# Changing a nanobody's contacts with a Trichococcus protein

The target, a protein kinase domain-containing protein from Trichococcus (possibly just one domain): MNLFAVTEVLNEEGISHRSISPTSLRLDWLIDGASRPVIVFDLKANRITPMSDHKYMPKQDKERLRSIVRRCKLKNVH

The starting nanobody: QVQLQESGGGLVQPGGSLRLSCAASGDLSDVDAMGWYRQAPGHQRELVAVKFSDGTTKYTESVKGRFTISRDNARKMVYLQMNSLKPEDTAVYYCNADLFYETDGGLTYYEYWGQGTQVTVSS

Predicted starting complex, target first:
Amino acid sequence: MNLFAVTEVLNEEGISHRSISPTSLRLDWLIDGASRPVIVFDLKANRITPMSDHKYMPKQDKERLRSIVRRCKLKNVH
Amino acid sequence: QVQLQESGGGLVQPGGSLRLSCAASGDLSDVDAMGWYRQAPGHQRELVAVKFSDGTTKYTESVKGRFTISRDNARKMVYLQMNSLKPEDTAVYYCNADLFYETDGGLTYYEYWGQGTQVTVSS
């Protein structure tokens, strides 16, 4: 996946993120009033890996992650 | 783990047809999407067609009306029917699969690729 396409989707969704390497993003979620790191998005491997706080994400936000990855994939077409 | 094997590439004249096949093996229970990408020399790999588990299908604009993606879940196959081929369609074509799993550790996403099959459209 393309860094520009992924960050554009994340910004449109209002999802906090930061680069942790040239090819990796960390996604942060507001959980119980605190911003918590939940996901590493590895753009080189095209992989999402959960961090320890991922288990505290609401179910609807986990389903939202699936939608976001689909949007990133389709945005690279256009 | 998923393994993908493409076949059906070759040399064809402009206006001709080819059918690409992709055989999938391994644990396919969590496959979210299967599709085809292509890469011409000096270009980035681009999506050609994708079929999601909910039946949603997308094509890149340059192939709409000419290419059809289909999936045979019983045979664990995905196909790309390529009609009215043009020289611009010349590329290596890759099969691709996306998986989401939820484990005790959380939601995980993986992407798998085939080795590629060459399609050459030349007069």
């Amino acid at each position: 996946m393309n860094l520009f396409a992924v960050t554009e989707v994340l910004n449109e969704e209002g999802i906090s993120h930061r680069s942790i390497s040239p090819t990796s993003l960390r996604l942060d979620w507001l959980i119980d009033g605190a911003s918590r790191p939940v996901i590493v998005f590895d753009l080189k491997a095209n992989r999402i890996t959960p961090m320890s706080d991922h288990k505290y994400m609401p179910k609807q936000d986990k389903e939202r992650l699936r939608s976001i990855v689909r949007r990133c994939k389709l945005k690279n077409v256009h | 783990q998923v393994q993908l094997q493409e076949s059906g590439g070759g040399l064809v004249q402009p206006g001709g047809s080819l059918r690409l096949s992709c055989a999938a093996s391994g644990d396919l229970s969590d496959v979210d999407a299967m599709g085809w990408y292509r890469q011409a020399p000096g270009h980035q790999r681009e999506l050609v067609a994708v079929k999601f588990s909910d039946g949603t299908t997308k094509y890149t604009e340059s192939v709409k009306g000419r290419f059809t993606i289909s999936r045979d879940n019983a045979r664990k196959m995905v196909y790309l029917q390529m009609n009215s081929l043009k020289p611009e369609d010349t590329a290596v074509y890759y099969c691709n699969a996306d998986l989401f799993y939820e484990t005790d550790g959380g939601l995980t996403y993986y992407e798998y690729w085939g080795q590629g099959t060459q399609v050459t459209v030349s007069s």

The site includes a positively charged target helix bearing K62, L65, R66, V69, R70, K73 and L74, and a strand bearing N46, R47 and I48. The nanobody meets the helix with all three binding loops (CDRs) and the strand with CDR3. Numbering is sequential along each chain, rather than by an antibody scheme.

Every structure and outcome here is computed, and none is measured. Each design changes the nanobody and is compared with the parent sequence, the best so far.

## 1. F100→R and G106→T

In CDR3, F100 rests against target R66 and V69, while G106 grazes target P50 and H54. Do F100→R and G106→T strengthen predicted binding?

No, predicted binding weakens, and no reliable pose emerges. Arginine may be repelled by the positive helix, though threonine could also contribute.

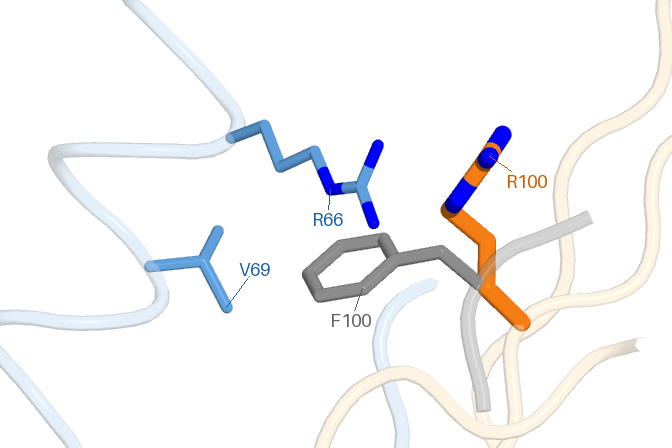
F100→R beside target R66 and V69, with the old side chain gray, the new one orange and target residues blue. The close-ups each come from a single predicted structure, whose polar contacts are dashed; only those that persist from model to model count as bonds in the text.

## 2. G106→D

Is G106→D alone, at that light contact with target P50 and H54, a predicted improvement over the parent sequence?

No, it is on par. Aspartate packs against P50 and hydrogen-bonds to H54. Target K62 gains a hydrogen bond from the nanobody's G105 backbone but loses its salt bridge to E102, so gains and losses may cancel.

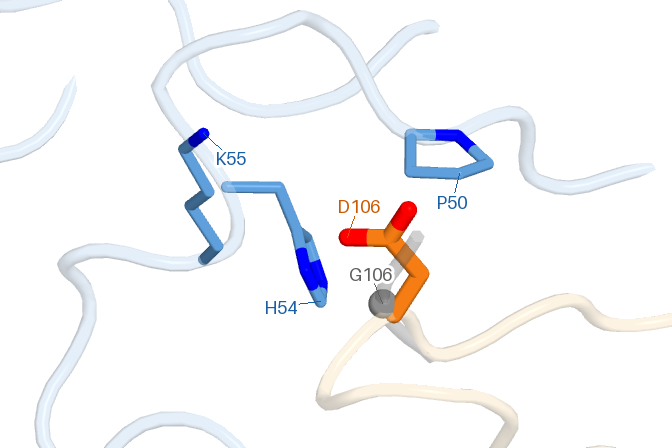
G106→D near target P50, H54 and K55.

## 3. K58→E

K58 in CDR2 lies against target L74. Is K58→E likely to improve, impair or maintain binding?

It likely maintains it. Glutamate also rests on L74, and nanobody L107 picks up target H54. The L74 contact probably uses the side chain's carbon stem, making charge unimportant.

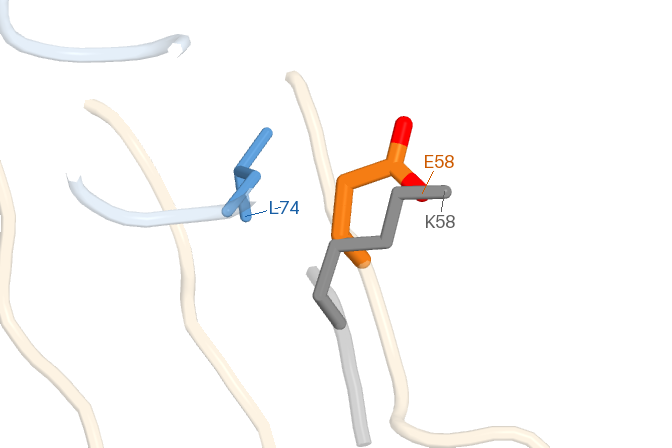
K58→E beside target L74.

## 4. G106→F

Glycine offers target P50 and H54 no side chain. How would G106→F affect the modelled interaction?

It is predicted to strengthen it, and this becomes the parent sequence. The ring packs against target P50, S52, H54 and K55, and the nanobody's G105 backbone hydrogen-bonds to target K62. Aspartate also brought that bond, so the broader packing is the likelier source of the gain.

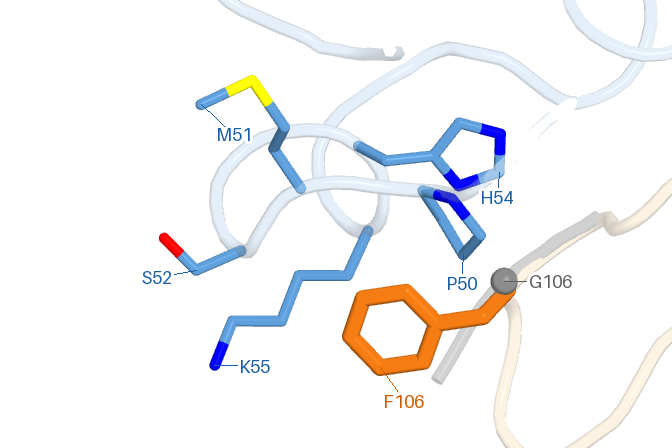
G106→F among target P50, M51, S52, H54 and K55.

## 5. Y110→Q and E111→Q

In CDR3, Y110 leans on target R47, while E111 hydrogen-bonds to target N46 and forms a salt bridge with target K73. Do Y110→Q and E111→Q tighten the predicted hold?

Yes, predicted binding strengthens, and both carry forward. Q110 keeps the R47 contact and hydrogen-bonds to the target backbone at A45 and N46, while Q111 pairs backbone to backbone with N46. These bonds may outweigh the lost salt bridge, though neither change is tested alone.

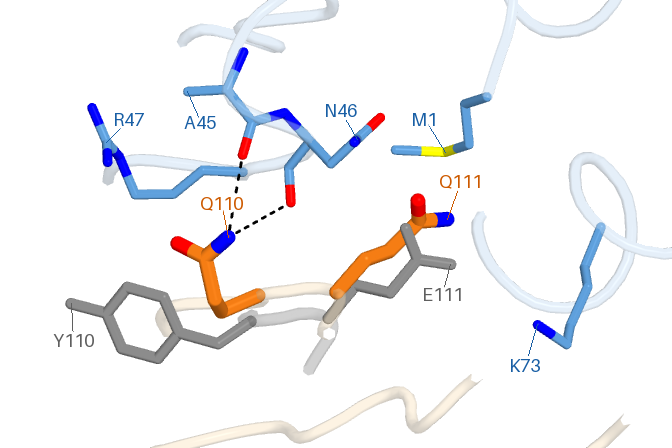
Y110→Q and E111→Q near target M1, A45, N46, R47 and K73.

## 6. D98→N and Y109→S

In CDR3, D98 forms a salt bridge with target K73. Y109 touches target M1, R47, I48 and V69, and shares a backbone hydrogen bond with I48. Is the D98→N, Y109→S design a predicted improvement?

No, it is a large step backward, with no dependable pose. Losing the charge, the broad aromatic contact or both could explain it.

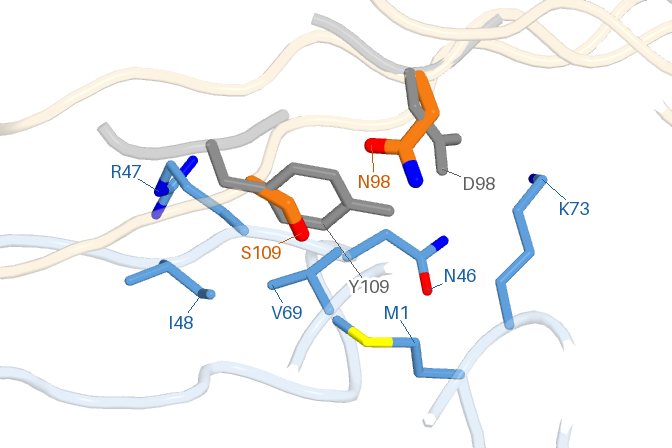
D98→N and Y109→S laid onto the parent's pose, near target M1, N46, R47, I48, V69 and K73.

## 7. F52→N and F106→G

F52 in CDR2 sits against target R70, K73 and L74, and F106 covers the target patch from P50 to K55. Would you expect F52→N with F106→G to improve, impair or maintain binding?

It likely impairs it severely, and the pose becomes uncertain. The starting design is well placed with G106, which suggests that losing the F52 ring adds to the damage.

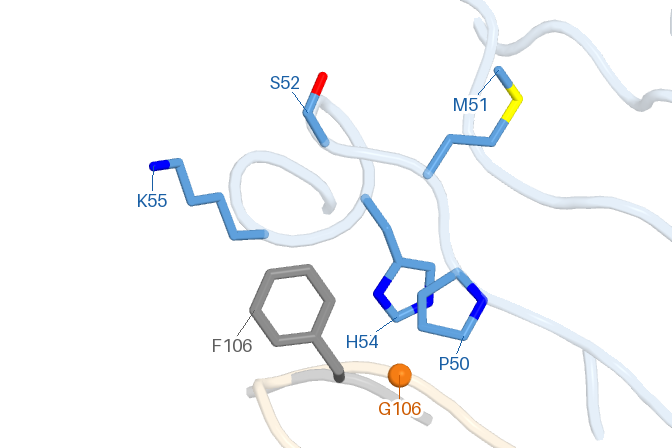
F106→G near target P50, M51, S52, H54 and K55.

## 8. F52→A and K58→I

Both F52 and K58 touch target L74, and F52 also reaches target R70 and K73. How would F52→A and K58→I alter the modelled interaction?

They are predicted to weaken it greatly, leaving no trustworthy pose. Position 58 tolerates glutamate, so the missing ring is the stronger suspect, although branched isoleucine may also fit poorly.

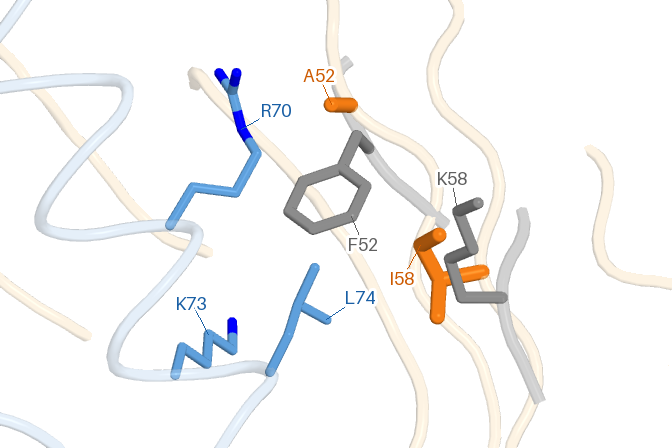
F52→A and K58→I near target R70, K73 and L74.

## 9. D54→E and F100→P

D54 in CDR2 forms a salt bridge with target R70, and F100 contacts target R66 and V69. Do D54→E and F100→P strengthen predicted binding?

No, it becomes much weaker, with no clear placement. Glutamate keeps the charge but adds length, while proline removes the aromatic ring and may distort CDR3.

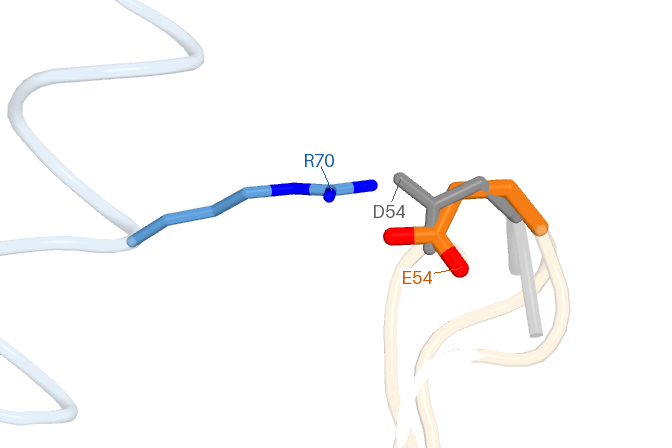
D54→E laid onto the parent's pose, beside target R70.

## 10. A33→P and D54→A

A33 in CDR1 just brushes target K73, and D54 pairs with target R70. Is the A33→P, D54→A design expected to bind better than the parent sequence?

No, it is a predicted step backward. P33 packs against K73, but A54 makes no lasting contact, and nanobody Q110 loses target A45 and R47. Gains elsewhere, including nanobody E102 pairing with target K62, apparently cannot make up for these losses.

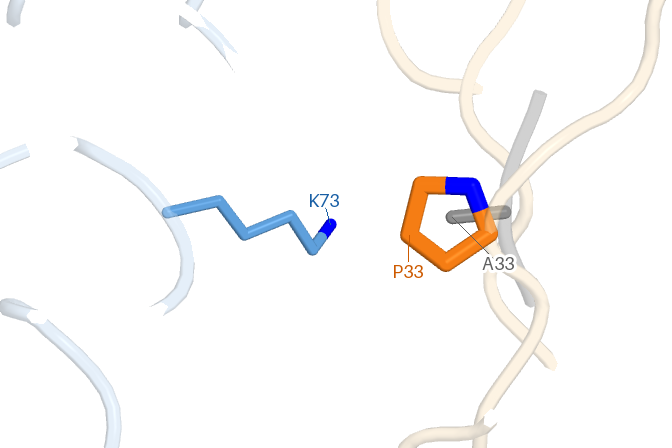
A33→P beside target K73.

## 11. F106→D and Q111→Y

F106 spans target P50, S52, H54 and K55, while Q111 pairs with the backbone of target N46. Are F106→D and Q111→Y likely to improve, impair or maintain binding?

They likely impair it. D106 reaches only P50 and H54. Y111 keeps N46 and adds target M1, but nanobody Y109 and Q110 both lose target R47. Since aspartate only matches glycine in design 2, giving up the ring plausibly explains part of the decline.

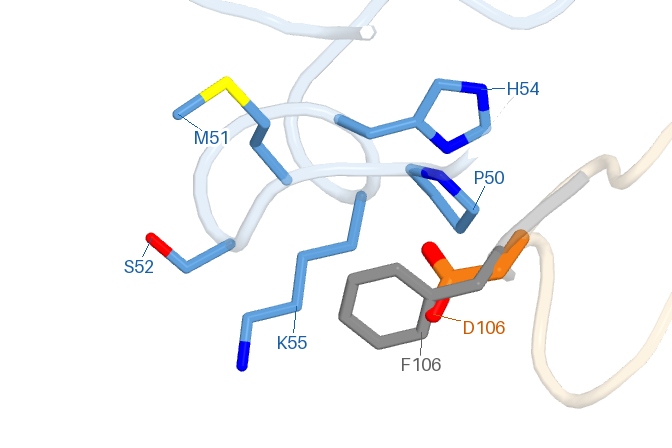
F106→D near target P50, M51, S52, H54 and K55.

## 12. D32→E and T56→W

In the current parent sequence, D32 in CDR1 forms a salt bridge with target R70, and T56 in CDR2 has no consistent contact. What would D32→E and T56→W do to the modelled interaction?

They are predicted to strengthen it, and both are kept. E32 retains R70, W56 packs against target L74, and nanobody D30 gains a salt bridge with target R66. Covering the leucine and better matching the arginines may both help.

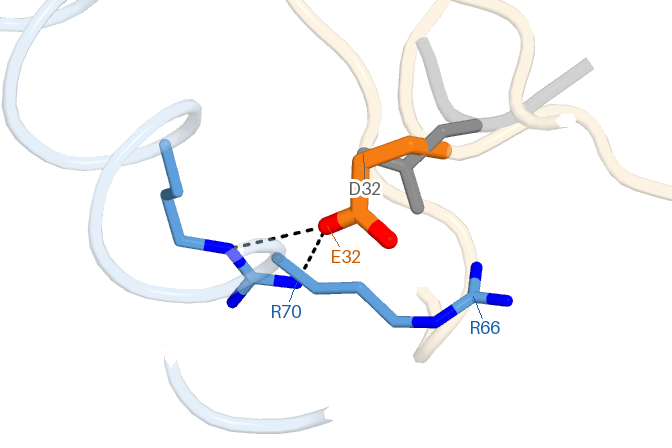
D32→E beside target R66 and R70.

## 13. F52→W and D54→W

F52 lies against target R70, K73 and L74, with D54 balancing the charge of R70. Do F52→W and D54→W give a stronger predicted hold?

No, predicted binding falls sharply, and no convincing pose is found. Two bulky rings may crowd the helix, and the acid at 54 is gone.

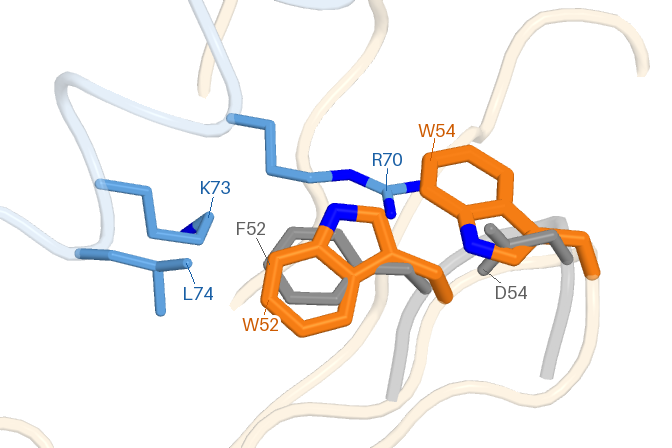
F52→W and D54→W laid onto the parent's pose, near target R70, K73 and L74.

## 14. L99→I and T108→S

In CDR3, L99 makes no regular target contact, and T108 skims target I48 and P50. Is L99→I with T108→S a predicted improvement?

Yes, and this becomes the parent sequence. I99 still makes no regular contact, while S108 settles against P50. Nanobody L107 regains target L65, and Y109 and Q111 add contacts with target N46. The loop may sit better, through either change or both.

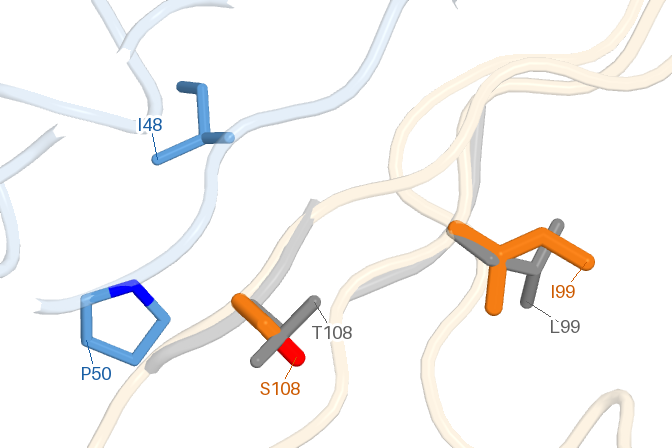
L99→I and T108→S near target I48 and P50.

## 15. E32→M

E32 now forms salt bridges with both target R66 and R70. Would you expect E32→M to improve, impair or maintain binding?

It likely impairs it greatly, and the pose is no longer reliable. Methionine is similar in length but uncharged, so this single change points to the importance of an acid beside these arginines.

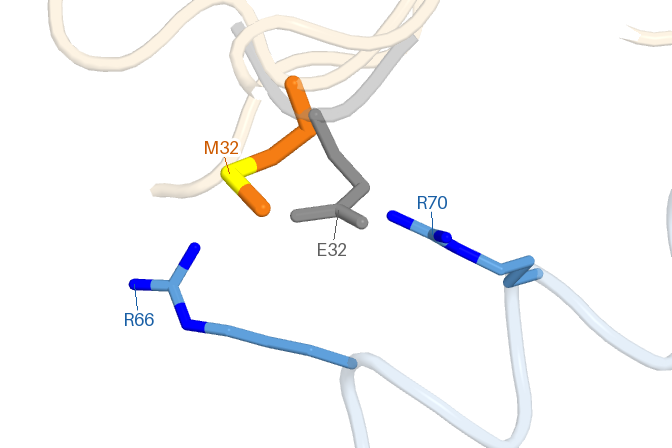
E32→M laid onto the parent's pose, beside target R66 and R70.

## 16. F100→D and L107→I

F100 rests on target R66 and V69, and L107 in CDR3 on target K62 and L65. How would F100→D and L107→I affect the modelled interaction?

They are predicted to weaken it greatly, and the nanobody shifts. D100 pairs with target K73, while I107 only brushes target I48, T49 and P50. Nanobody Y37 loses its bond to K73, and D30 its bridge to R66. The new charge pair apparently cannot replace hydrophobic packing along the helix.

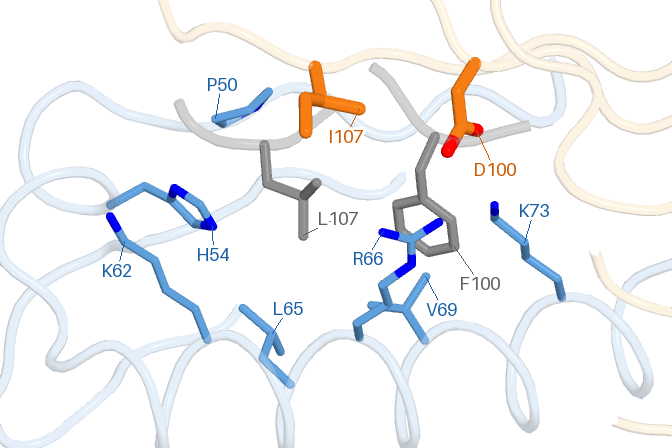
F100→D and L107→I near target P50, H54, K62, L65, R66, V69 and K73.

## 17. D30→S and V50→I

D30 in CDR1 forms a salt bridge with target R66, and V50 in CDR2 touches target K73. Do D30→S and V50→I strengthen predicted binding?

No, it stays roughly where it was. S30 loses the bridge, and I50 keeps the K73 contact. That lysine gains a hydrogen bond from nanobody Q111 but loses packing from A33 and F52. D30 may be dispensable with E32 nearby, or the changes may offset each other.

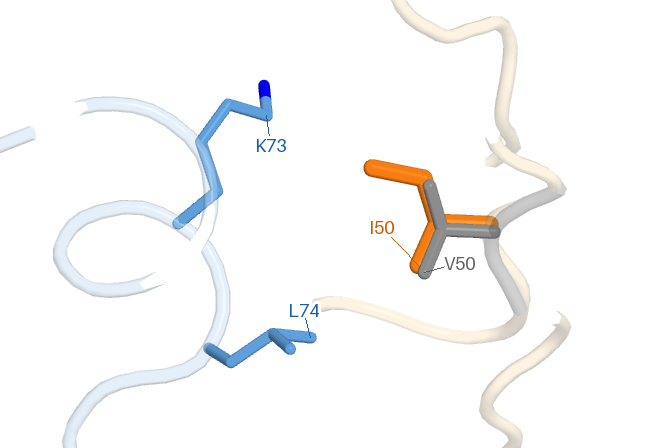
V50→I near target K73 and L74.

## The resulting nanobody

The best overall is design 14: QVQLQESGGGLVQPGGSLRLSCAASGDLSDVEAMGWYRQAPGHQRELVAVKFSDGWTKYTESVKGRFTISRDNARKMVYLQMNSLKPEDTAVYYCNADIFYETDGFLSYQQYWGQGTQVTVSS

It carries D32→E, T56→W, L99→I, G106→F, T108→S, Y110→Q and E111→Q. It is predicted to bind far better than the starting nanobody, with a confidently modelled interface.

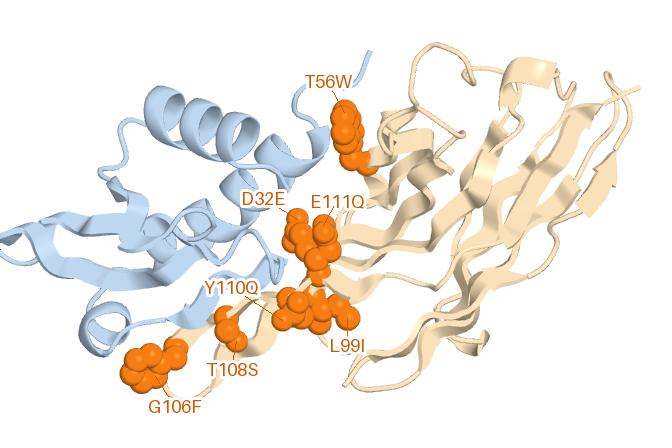
The final complex, with the target pale blue, the nanobody pale orange and side chains that differ from the start as orange spheres.

## What this target wants

Along the helix, the predictions favor acids combined with hydrophobic packing. Nanobody E32 meets target R66 and R70, D54 meets R70, and D98 meets K73, supported by hydrogen bonds from Y37 and N96. Nanobody F52, W56, F100 and L107 cover the helix's nonpolar surfaces.

Beyond the helix, they favor an aromatic ring at nanobody position 106, over target P50 to K55. Along the strand, they favor Y109 for packing and backbone pairing, with small S108 and hydrogen-bonding Q110 and Q111 around it.

The predictions argue against removing the acid at 32. Designs replacing F52, D54, D98, F100 or Y109 also fare worse, though always with a second change present. Positions 30, 50 and 58 appear more tolerant. Avoid trading ring contacts for charge alone: even on this positive surface, an extra acid does not by itself improve predicted binding.